A β-sheet face offers a binder an awkward mixture: oily side chains that need covering, and polar or charged groups that give up their water only at a cost. That is the problem posed by this site on holo-[acyl-carrier-protein] synthase from Alphaproteobacteria. The binder is a nanobody of 121 residues.

Target sequence: MIIGIGTDMTVTARIEASCQRLGNRFLDRIFTSAEQSESITRGSRRMDFLASRFAAKEAVWKAINADRQAVIALNEIEILPDPSGAPKVTLYGSALNVARAKGLKNWQIDISLSDESGLALAFVVFSAP

Starting nanobody: QVQLQESGGGLVQAGGSLRLSCAASRSIPNLLATNWYRQPPGMQRELVATISNDGRTYYADSVKGRFTISRDRARNTVYLQMNSLKPEDTGVYYCNAVVLEVSTRSFESYWGQGTQVTVSS

Modelled complex:
Amino acid sequence: MIIGIGTDMTVTARIEASCQRLGNRFLDRIFTSAEQSESITRGSRRMDFLASRFAAKEAVWKAINADRQAVIALNEIEILPDPSGAPKVTLYGSALNVARAKGLKNWQIDISLSDESGLALAFVVFSAP
Amino acid sequence: QVQLQESGGGLVQAGGSLRLSCAASRSIPNLLATNWYRQPPGMQRELVATISNDGRTYYADSVKGRFTISRDRARNTVYLQMNSLKPEDTGVYYCNAVVLEVSTRSFESYWGQGTQVTVSS
């Protein structure tokens, strides 16, 4: 059963500008340390990676928090590649509590990402049996 | 099978104005955004402006304050009003629509053929 869906589009240049202006304050507020470390391995694609994860976090936030009742920080939503390279969502803190409250024991988050031509796109489905 | 058709390009003197149009052949279901890109001579295509389906807009720094993106839903048309044009604005302008394909959980892009804008000094 689908509980919620979320979409987001982020312009990569906006993320790059925020990194340049705010530095580590922006990064630590939005991204986990694991995501920041992974971004460094991406070389020239670092900003594409960060913009992709920003869009993904916003889409997850929208999918789990459609009633807007919870305060959820974006660094509580982590998206990293699994062993196959596919994006895997892990939730912490308030984000995890909301997912458990709405999806109980068997909640699931599925995510589709695309980045091209300066745009980062995310589509999220939040579901439970 | 959405088709996008740009129009309104041409030759204009620096400081002049043009209005580009991007007409869709039909209403676009699950539209996320309509975008204007431009490709200056000998350079890569770059994002100029975006209007999301919910009306939020973005402009590249090089055009901010001079260009305005807008939408006429009844005509399935998105416009780019370009004021105070500079020679640096010369290039081919492309319309792009990004659509969510729910059944495949994927994104689709539709592109127009492009319209030439030439700004003489």

Residues are numbered sequentially along each chain, not by an antibody scheme. Every structure and binding outcome here is computed, and none is measured. All mutations are in the nanobody, and each design is built on and compared with the working design, the best so far.

## Design 1: position 107

What happens on changing phenylalanine 107 to tyrosine in CDR3? Predicted affinity falls sharply, so the starting nanobody remains the working design. Phe107 lies against the target's Leu113, Ser114, Leu121, Ala122 and Phe123, whereas the mutant yields no reliable model of the complex. The added hydroxyl may lack room or a hydrogen-bond partner in this largely nonpolar spot.

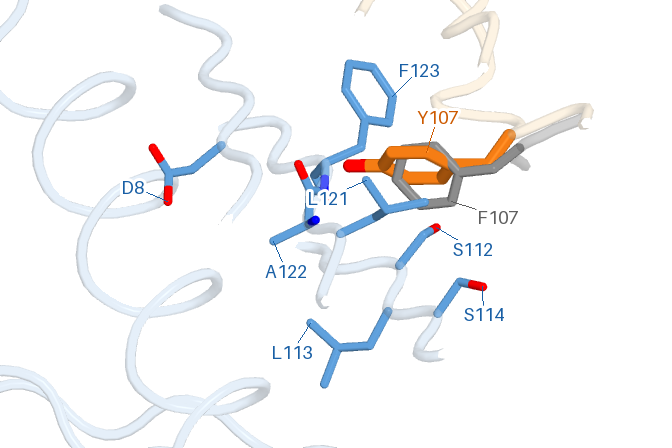
Phenylalanine 107 to tyrosine, overlaid on the earlier pose near target Leu121, Ala122 and Phe123, with the old side chain gray, the new one orange and target residues blue. Only one of the repeated predictions is pictured each time, with dashes for its possible hydrogen bonds; the text goes by what most predictions agree on, which may be fewer bonds.

## Design 2: positions 33 and 50

How does alanine 33 to methionine in CDR1 fare alongside threonine 50 to serine in CDR2? The modelled interface deteriorates badly, and neither is kept. Both original residues touch the target's Met9. Met33 holds that contact and reaches target Leu119, while Ser50 has no lasting partner. Lost nonpolar cover or crowding by methionine could be responsible, but the pair cannot be separated.

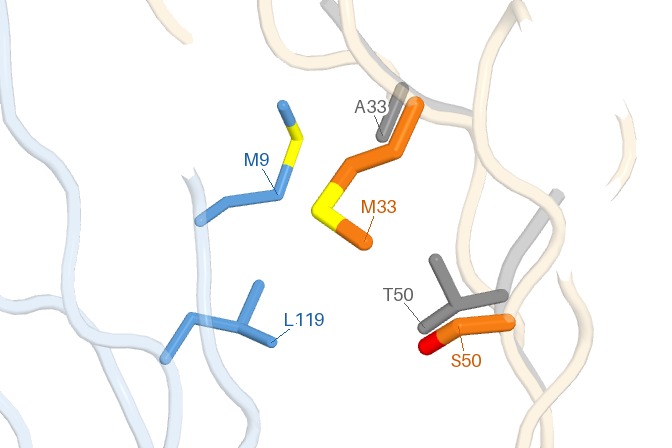
Alanine 33 to methionine and threonine 50 to serine, with target Met9 and Leu119.

## Design 3: position 50

What about threonine 50 to leucine? Predicted affinity rises, and this becomes the working design. Where threonine meets only the target's Met9, leucine spans Met9 and Leu119, and a larger, wholly nonpolar side chain plausibly suits these oily neighbours. Elsewhere, the binder's Arg105 gains target Val125, Phe107 leaves target Leu113, and Arg56 no longer sits near the like-charged target Lys62.

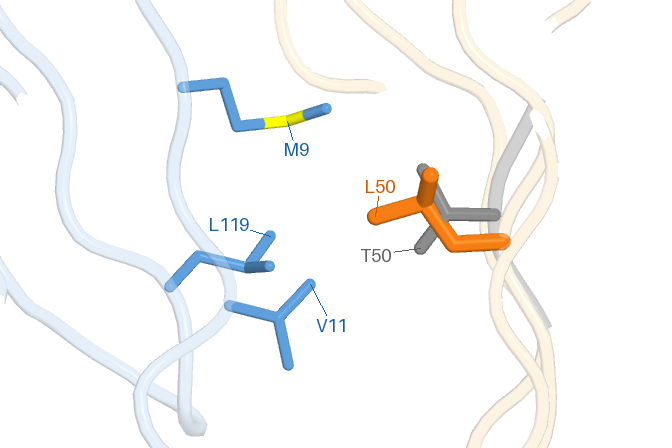
Threonine 50 to leucine, with target Met9, Val11 and Leu119.

## Design 4: position 50

What follows from leucine 50 to lysine? Computed binding goes down steeply, and leucine stays. Its contacts with the target's Met9 and Leu119 give way to a complex that cannot be modelled with confidence. Lysine probably brings a charge into a hydrophobic patch with nothing to compensate for the water it sheds.

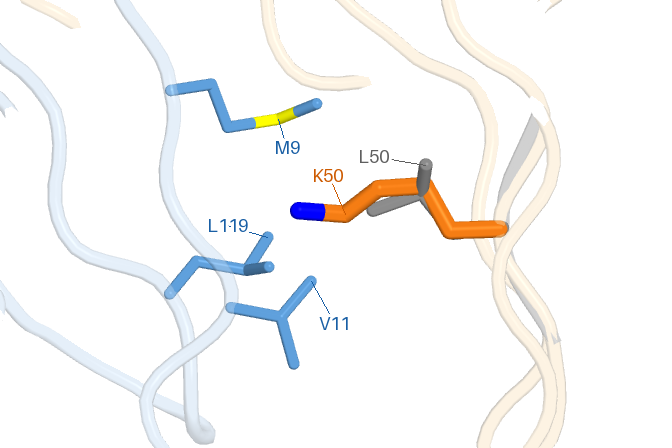
Leucine 50 to lysine, overlaid on the earlier pose beside target Met9, Val11 and Leu119.

## Design 5: positions 58 and 109

What comes of tyrosine 58 to arginine in CDR2 with serine 109 to threonine in CDR3? The pair is predicted to be very damaging and is dropped. Beforehand, Tyr58 rests on the target's Val11 and Arg14, and Ser109 grazes target Glu116. Afterwards no dependable pose emerges. Repulsion between the two arginines is plausible, though threonine's share is unknown.

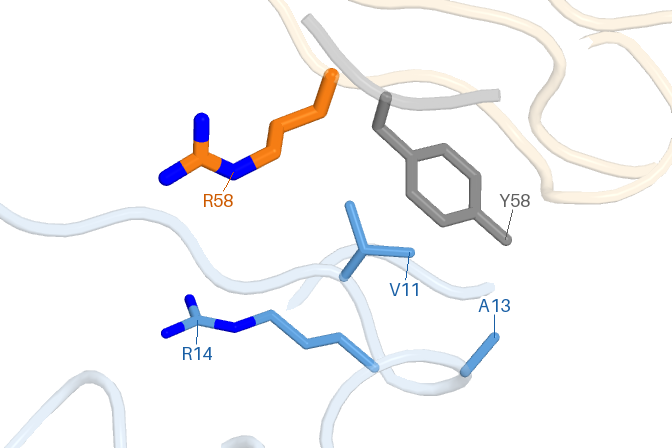
Tyrosine 58 to arginine, with target Val11, Ala13 and Arg14.

## Design 6: position 107

How does the nanobody respond to phenylalanine 107 to tryptophan? Predicted affinity decreases greatly, leaving the working design unchanged. Phenylalanine nestles against the target's Ser114, Leu121, Ala122 and Phe123, but with tryptophan the binder's placement is uncertain. The double ring may fit this space poorly.

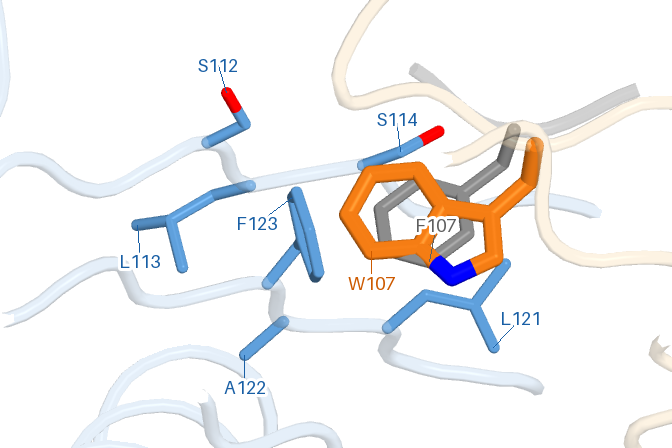
Phenylalanine 107 to tryptophan, with target Ser114, Leu121, Ala122 and Phe123.

## Design 7: position 32

What does leucine 32 to tyrosine do in CDR1? The modelled interface improves, and Tyr32 joins Leu50 in the working design. Leucine only brushes the target's Thr7 and Leu121. Tyrosine lies along target Thr7, Asp8 and Met9, hydrogen bonding to Thr7 and the backbone of Asp8. A flat ring with a polar tip seems well matched to this strand. Meanwhile, the binder's Leu47 replaces Leu50 against target Leu119, and Arg105 loses its backbone hydrogen bond to target Ser112.

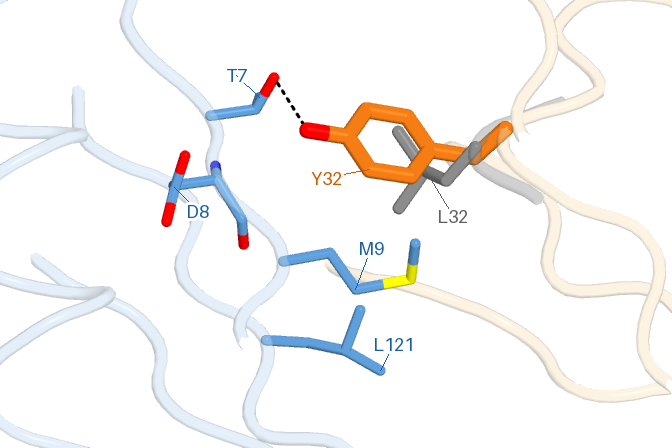
Leucine 32 to tyrosine, with target Thr7, Asp8, Met9 and Leu121.

## Design 8: position 58

Where does tyrosine 58 to glutamine lead? Predicted affinity falls a long way, so tyrosine is retained. Its ring covers the target's Val11 and Arg14, while the glutamine version has no trustworthy bound arrangement. Glutamine is neutral, so charge repulsion cannot explain this result, and the missing aromatic surface is a likelier cause.

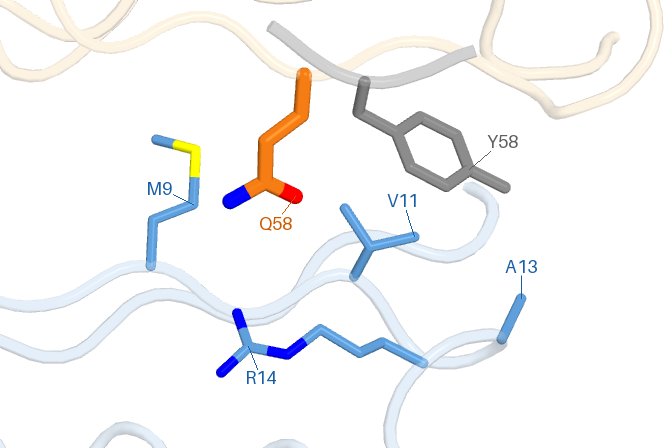
Tyrosine 58 to glutamine, with target Met9, Val11, Ala13 and Arg14.

## Design 9: position 109

What is the effect of serine 109 to alanine? The mutation is predicted to be tolerated, with no clear gain, and serine stays. In the working design, Ser109 hydrogen bonds to the target's Glu116, whereas alanine simply leans on it. The binder's framework may make up the difference, since Trp111 gains a hydrogen bond to Glu116 and Tyr37 gains one to that glutamate's backbone.

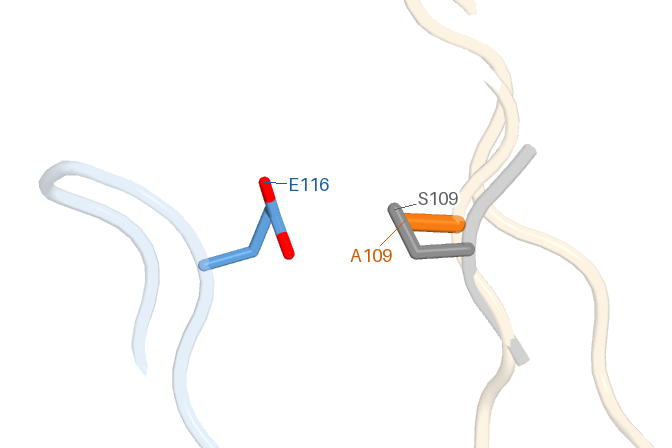
Serine 109 to alanine, beside target Glu116.

## Design 10: position 107

With Tyr32 present, how does phenylalanine 107 to tryptophan fare? Computed binding goes down, and phenylalanine is kept. This time there is a pose to inspect: tryptophan retains the target's Leu121, Ala122 and Phe123 but trades Thr7 for Ser114. The binder's Arg105 regains its backbone hydrogen bond to target Ser112, while Thr57 loses one to target Arg14. These exchanges do not clearly explain the decline, though a poorer fit would agree with design 6.

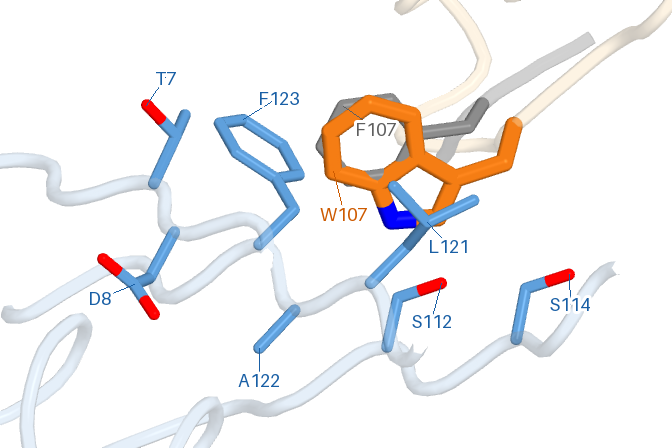
Phenylalanine 107 to tryptophan, with target Thr7, Ser114, Leu121 and Phe123.

## Design 11: positions 32 and 107

What results from tyrosine 32 to tryptophan together with phenylalanine 107 to serine? The modelled interface deteriorates severely, and both are discarded. Tyr32 had its hydrogen bonds to the target's Thr7 and Asp8, and Phe107 its seat among Thr7, Leu121, Ala122 and Phe123. The mutant cannot be placed reliably. Tryptophan lacks the hydroxyl and serine lacks the ring, so either could be at fault.

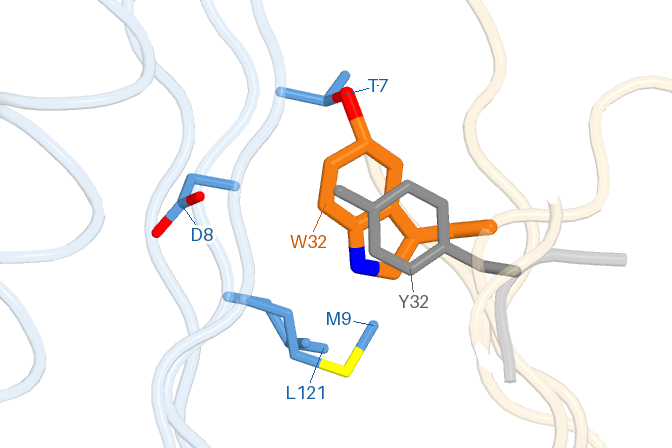
Tyrosine 32 to tryptophan, with target Thr7, Asp8, Met9 and Leu121.

## Design 12: positions 32 and 35

How do tyrosine 32 to phenylalanine and asparagine 35 to aspartate behave together in CDR1? Predicted affinity decreases markedly, and the working design stands. Phe32 still covers the target's Thr7, Asp8 and Met9 and adds Leu121, but the hydrogen bonds are gone. Asp35, like asparagine, only skims target Leu119. The missing hydroxyl is a suspect, as is the new charge beside a hydrophobic residue.

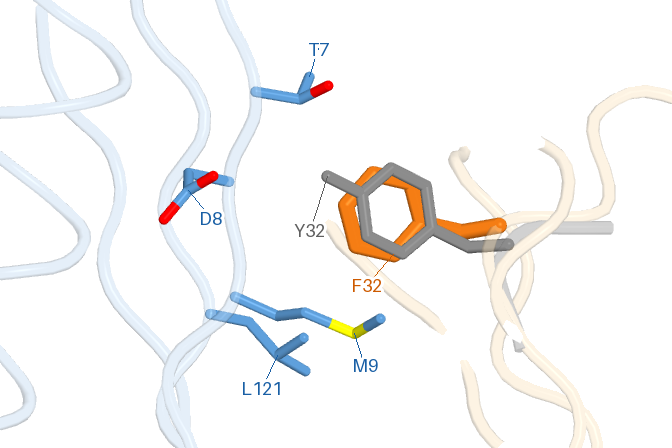
Tyrosine 32 to phenylalanine, with target Thr7, Asp8, Met9 and Leu121.

## Design 13: positions 32 and 101

What happens with tyrosine 32 to leucine plus glutamate 101 to valine in CDR3? This combination is predicted to be highly damaging and is not adopted. The pose shifts, and Leu32 touches the target's Thr7 and Phe123 without tyrosine's hydrogen bonds. Val101 loses glutamate's faint contact with Phe123. The binder's Arg105 forms a salt bridge with target Asp110, but Arg56 again approaches target Lys62. Design 7 makes the loss of tyrosine the likelier cause.

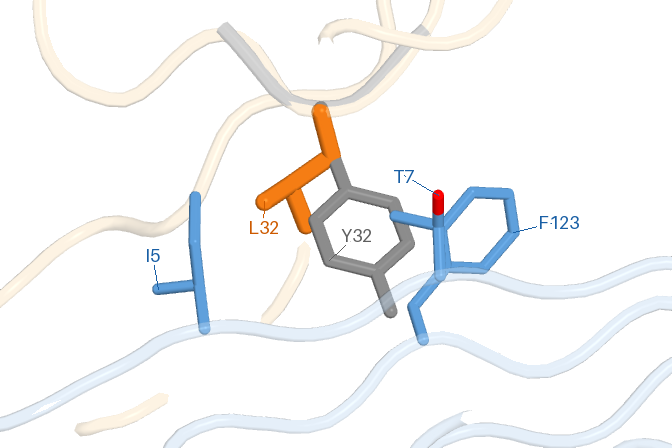
Tyrosine 32 to leucine, with the old binder overlaid on the new pose near target Ile5, Thr7 and Phe123.

## Design 14: positions 100 and 107

What do leucine 100 to valine and phenylalanine 107 to leucine do in CDR3? Computed binding drops substantially, so neither carries forward. Both positions keep the target's Phe123 but let go of Thr7, and the binder's Tyr32 loses its hydrogen bond to that threonine. Leu107 still meets target Leu121 and Ala122 and adds a backbone hydrogen bond to Ser112. Together, the smaller side chains may leave Thr7 poorly enclosed.

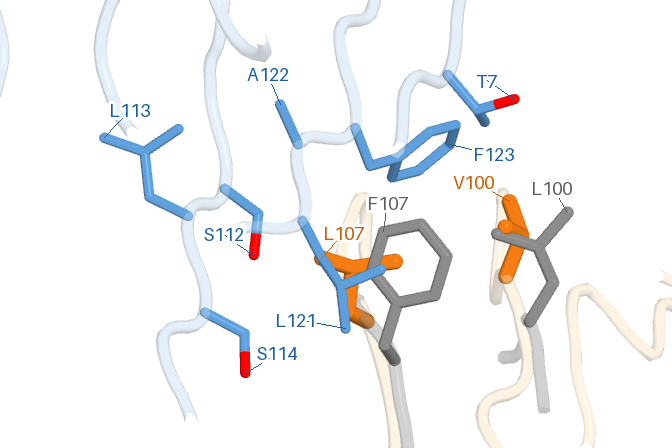
Phenylalanine 107 to leucine and leucine 100 to valine, with target Thr7, Ser112, Leu121 and Phe123.

## Design 15: position 50

How does leucine 50 to phenylalanine turn out? Predicted affinity is essentially unchanged, and leucine remains. Leucine here touches the target's Met9, while the ring extends to Val11 and Leu119 as well. The binder's Thr57 loses its backbone hydrogen bond to target Arg14, perhaps offsetting the extra coverage. This patch appears to accept more than one large hydrophobic shape.

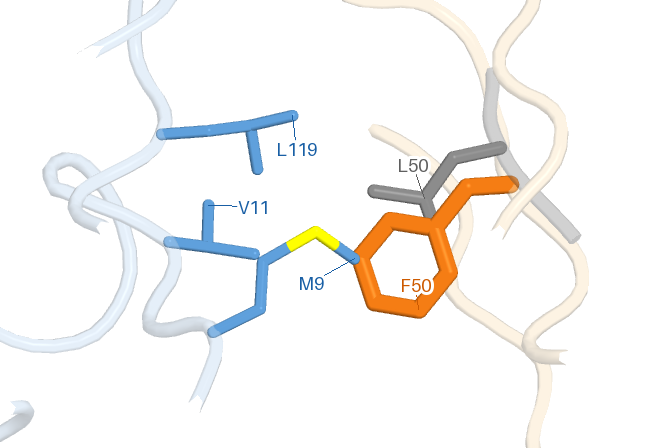
Leucine 50 to phenylalanine, with target Met9, Val11 and Leu119.

## Design 16: position 96

What is the consequence of asparagine 96 to glutamate in CDR3? The modelled interface deteriorates sharply, and asparagine is kept. Asn96 lightly touches the target's Glu116, whereas Glu96 has no persistent target contact. The binder also loses hydrogen bonds from Ser109 to Glu116 and from Tyr37 to the backbone of target Ser117, along with Leu47's contact with target Leu119. Repulsion between the glutamates could unsettle this whole region.

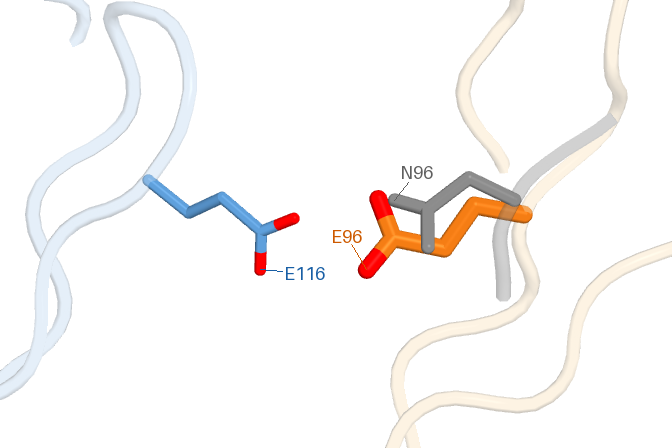
Asparagine 96 to glutamate, near target Glu116.

## Design 17: positions 101 and 109

What comes of pairing glutamate 101 to valine with serine 109 to methionine? Predicted affinity increases, and both enter the working design. Met109 exchanges serine's hydrogen bond to the target's Glu116 for packing against Glu116 and Leu119. Val101 gives up a marginal contact with target Phe123. The binder's Tyr32 adds a hydrogen bond to the backbone of target Thr7 and Trp111 meets target Ser117, while Leu47 and Val98 lose target Leu119 and Leu121, respectively. Methionine's nonpolar reach may help, as may removing a charge, but neither mutation is isolated.

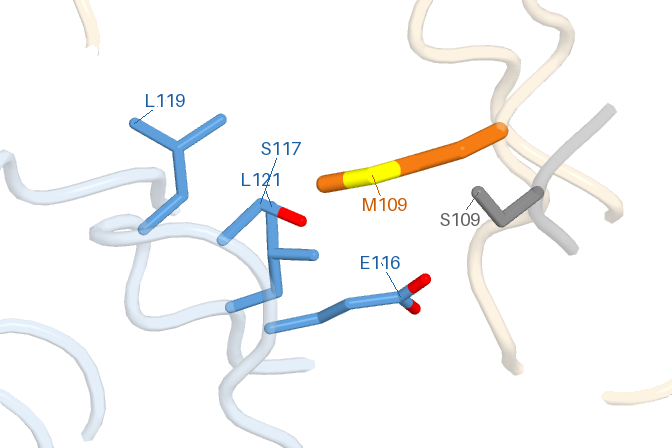
Serine 109 to methionine, with target Glu116, Ser117, Leu119 and Leu121.

## Design 18: position 58

What does tyrosine 58 to arginine do on its own? Computed binding goes down, and tyrosine stays. Tyr58 covers the target's Val11, whereas arginine leaves it and lies against target Arg14, bringing positive charges together. The binder's Tyr32 also loses its hydrogen bond to the backbone of target Thr7. Alongside the glutamine result, this suggests that losing the ring is costly, with repulsion a possible further burden.

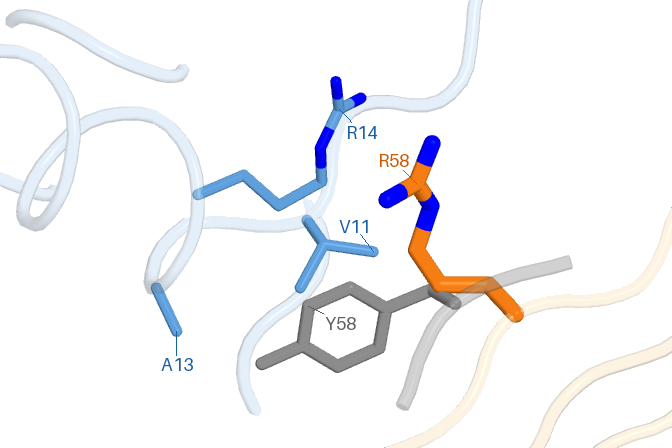
Tyrosine 58 to arginine, with target Val11, Ala13 and Arg14.

## The resulting nanobody

Design 17 is the best overall, with a confidently modelled interface and far higher predicted affinity than the start. It carries leucine 32 to tyrosine, threonine 50 to leucine, glutamate 101 to valine and serine 109 to methionine.

Its sequence: QVQLQESGGGLVQAGGSLRLSCAASRSIPNLYATNWYRQPPGMQRELVALISNDGRTYYADSVKGRFTISRDRARNTVYLQMNSLKPEDTGVYYCNAVVLVVSTRSFEMYWGQGTQVTVSS

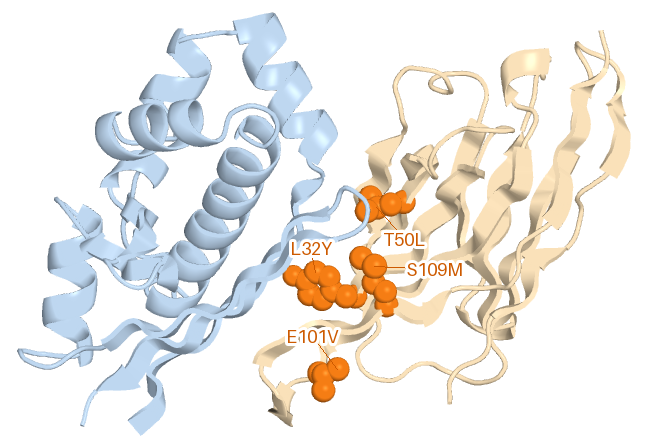
The final complex, with the target pale blue, the binder pale orange and side chains that differ from the start as orange spheres.

The predictions favor broad nonpolar coverage of the target's strands, supported by hydrogen bonds. On the binder, they favor tyrosine at 32 along target Thr7, Asp8 and Met9, leucine or phenylalanine at 50 over Met9, and tyrosine at 58 over Val11. Phenylalanine is preferred at 107 against target Thr7, Leu121 and Ala122, with Leu100 nearby on Phe123. Binder position 109 tolerates alanine, and methionine there, paired with Val101, is predicted to be advantageous. The framework's Tyr37 and Trp111 complete the interface at target Ser117, though neither is mutated here.

The predictions argue against tyrosine or tryptophan at binder position 107, shrinking 100 and 107 together, and giving up the tyrosine at 32 or 58. They also disfavor lysine in the oily patch at 50, arginine beside target Arg14, and glutamate at 96 near target Glu116.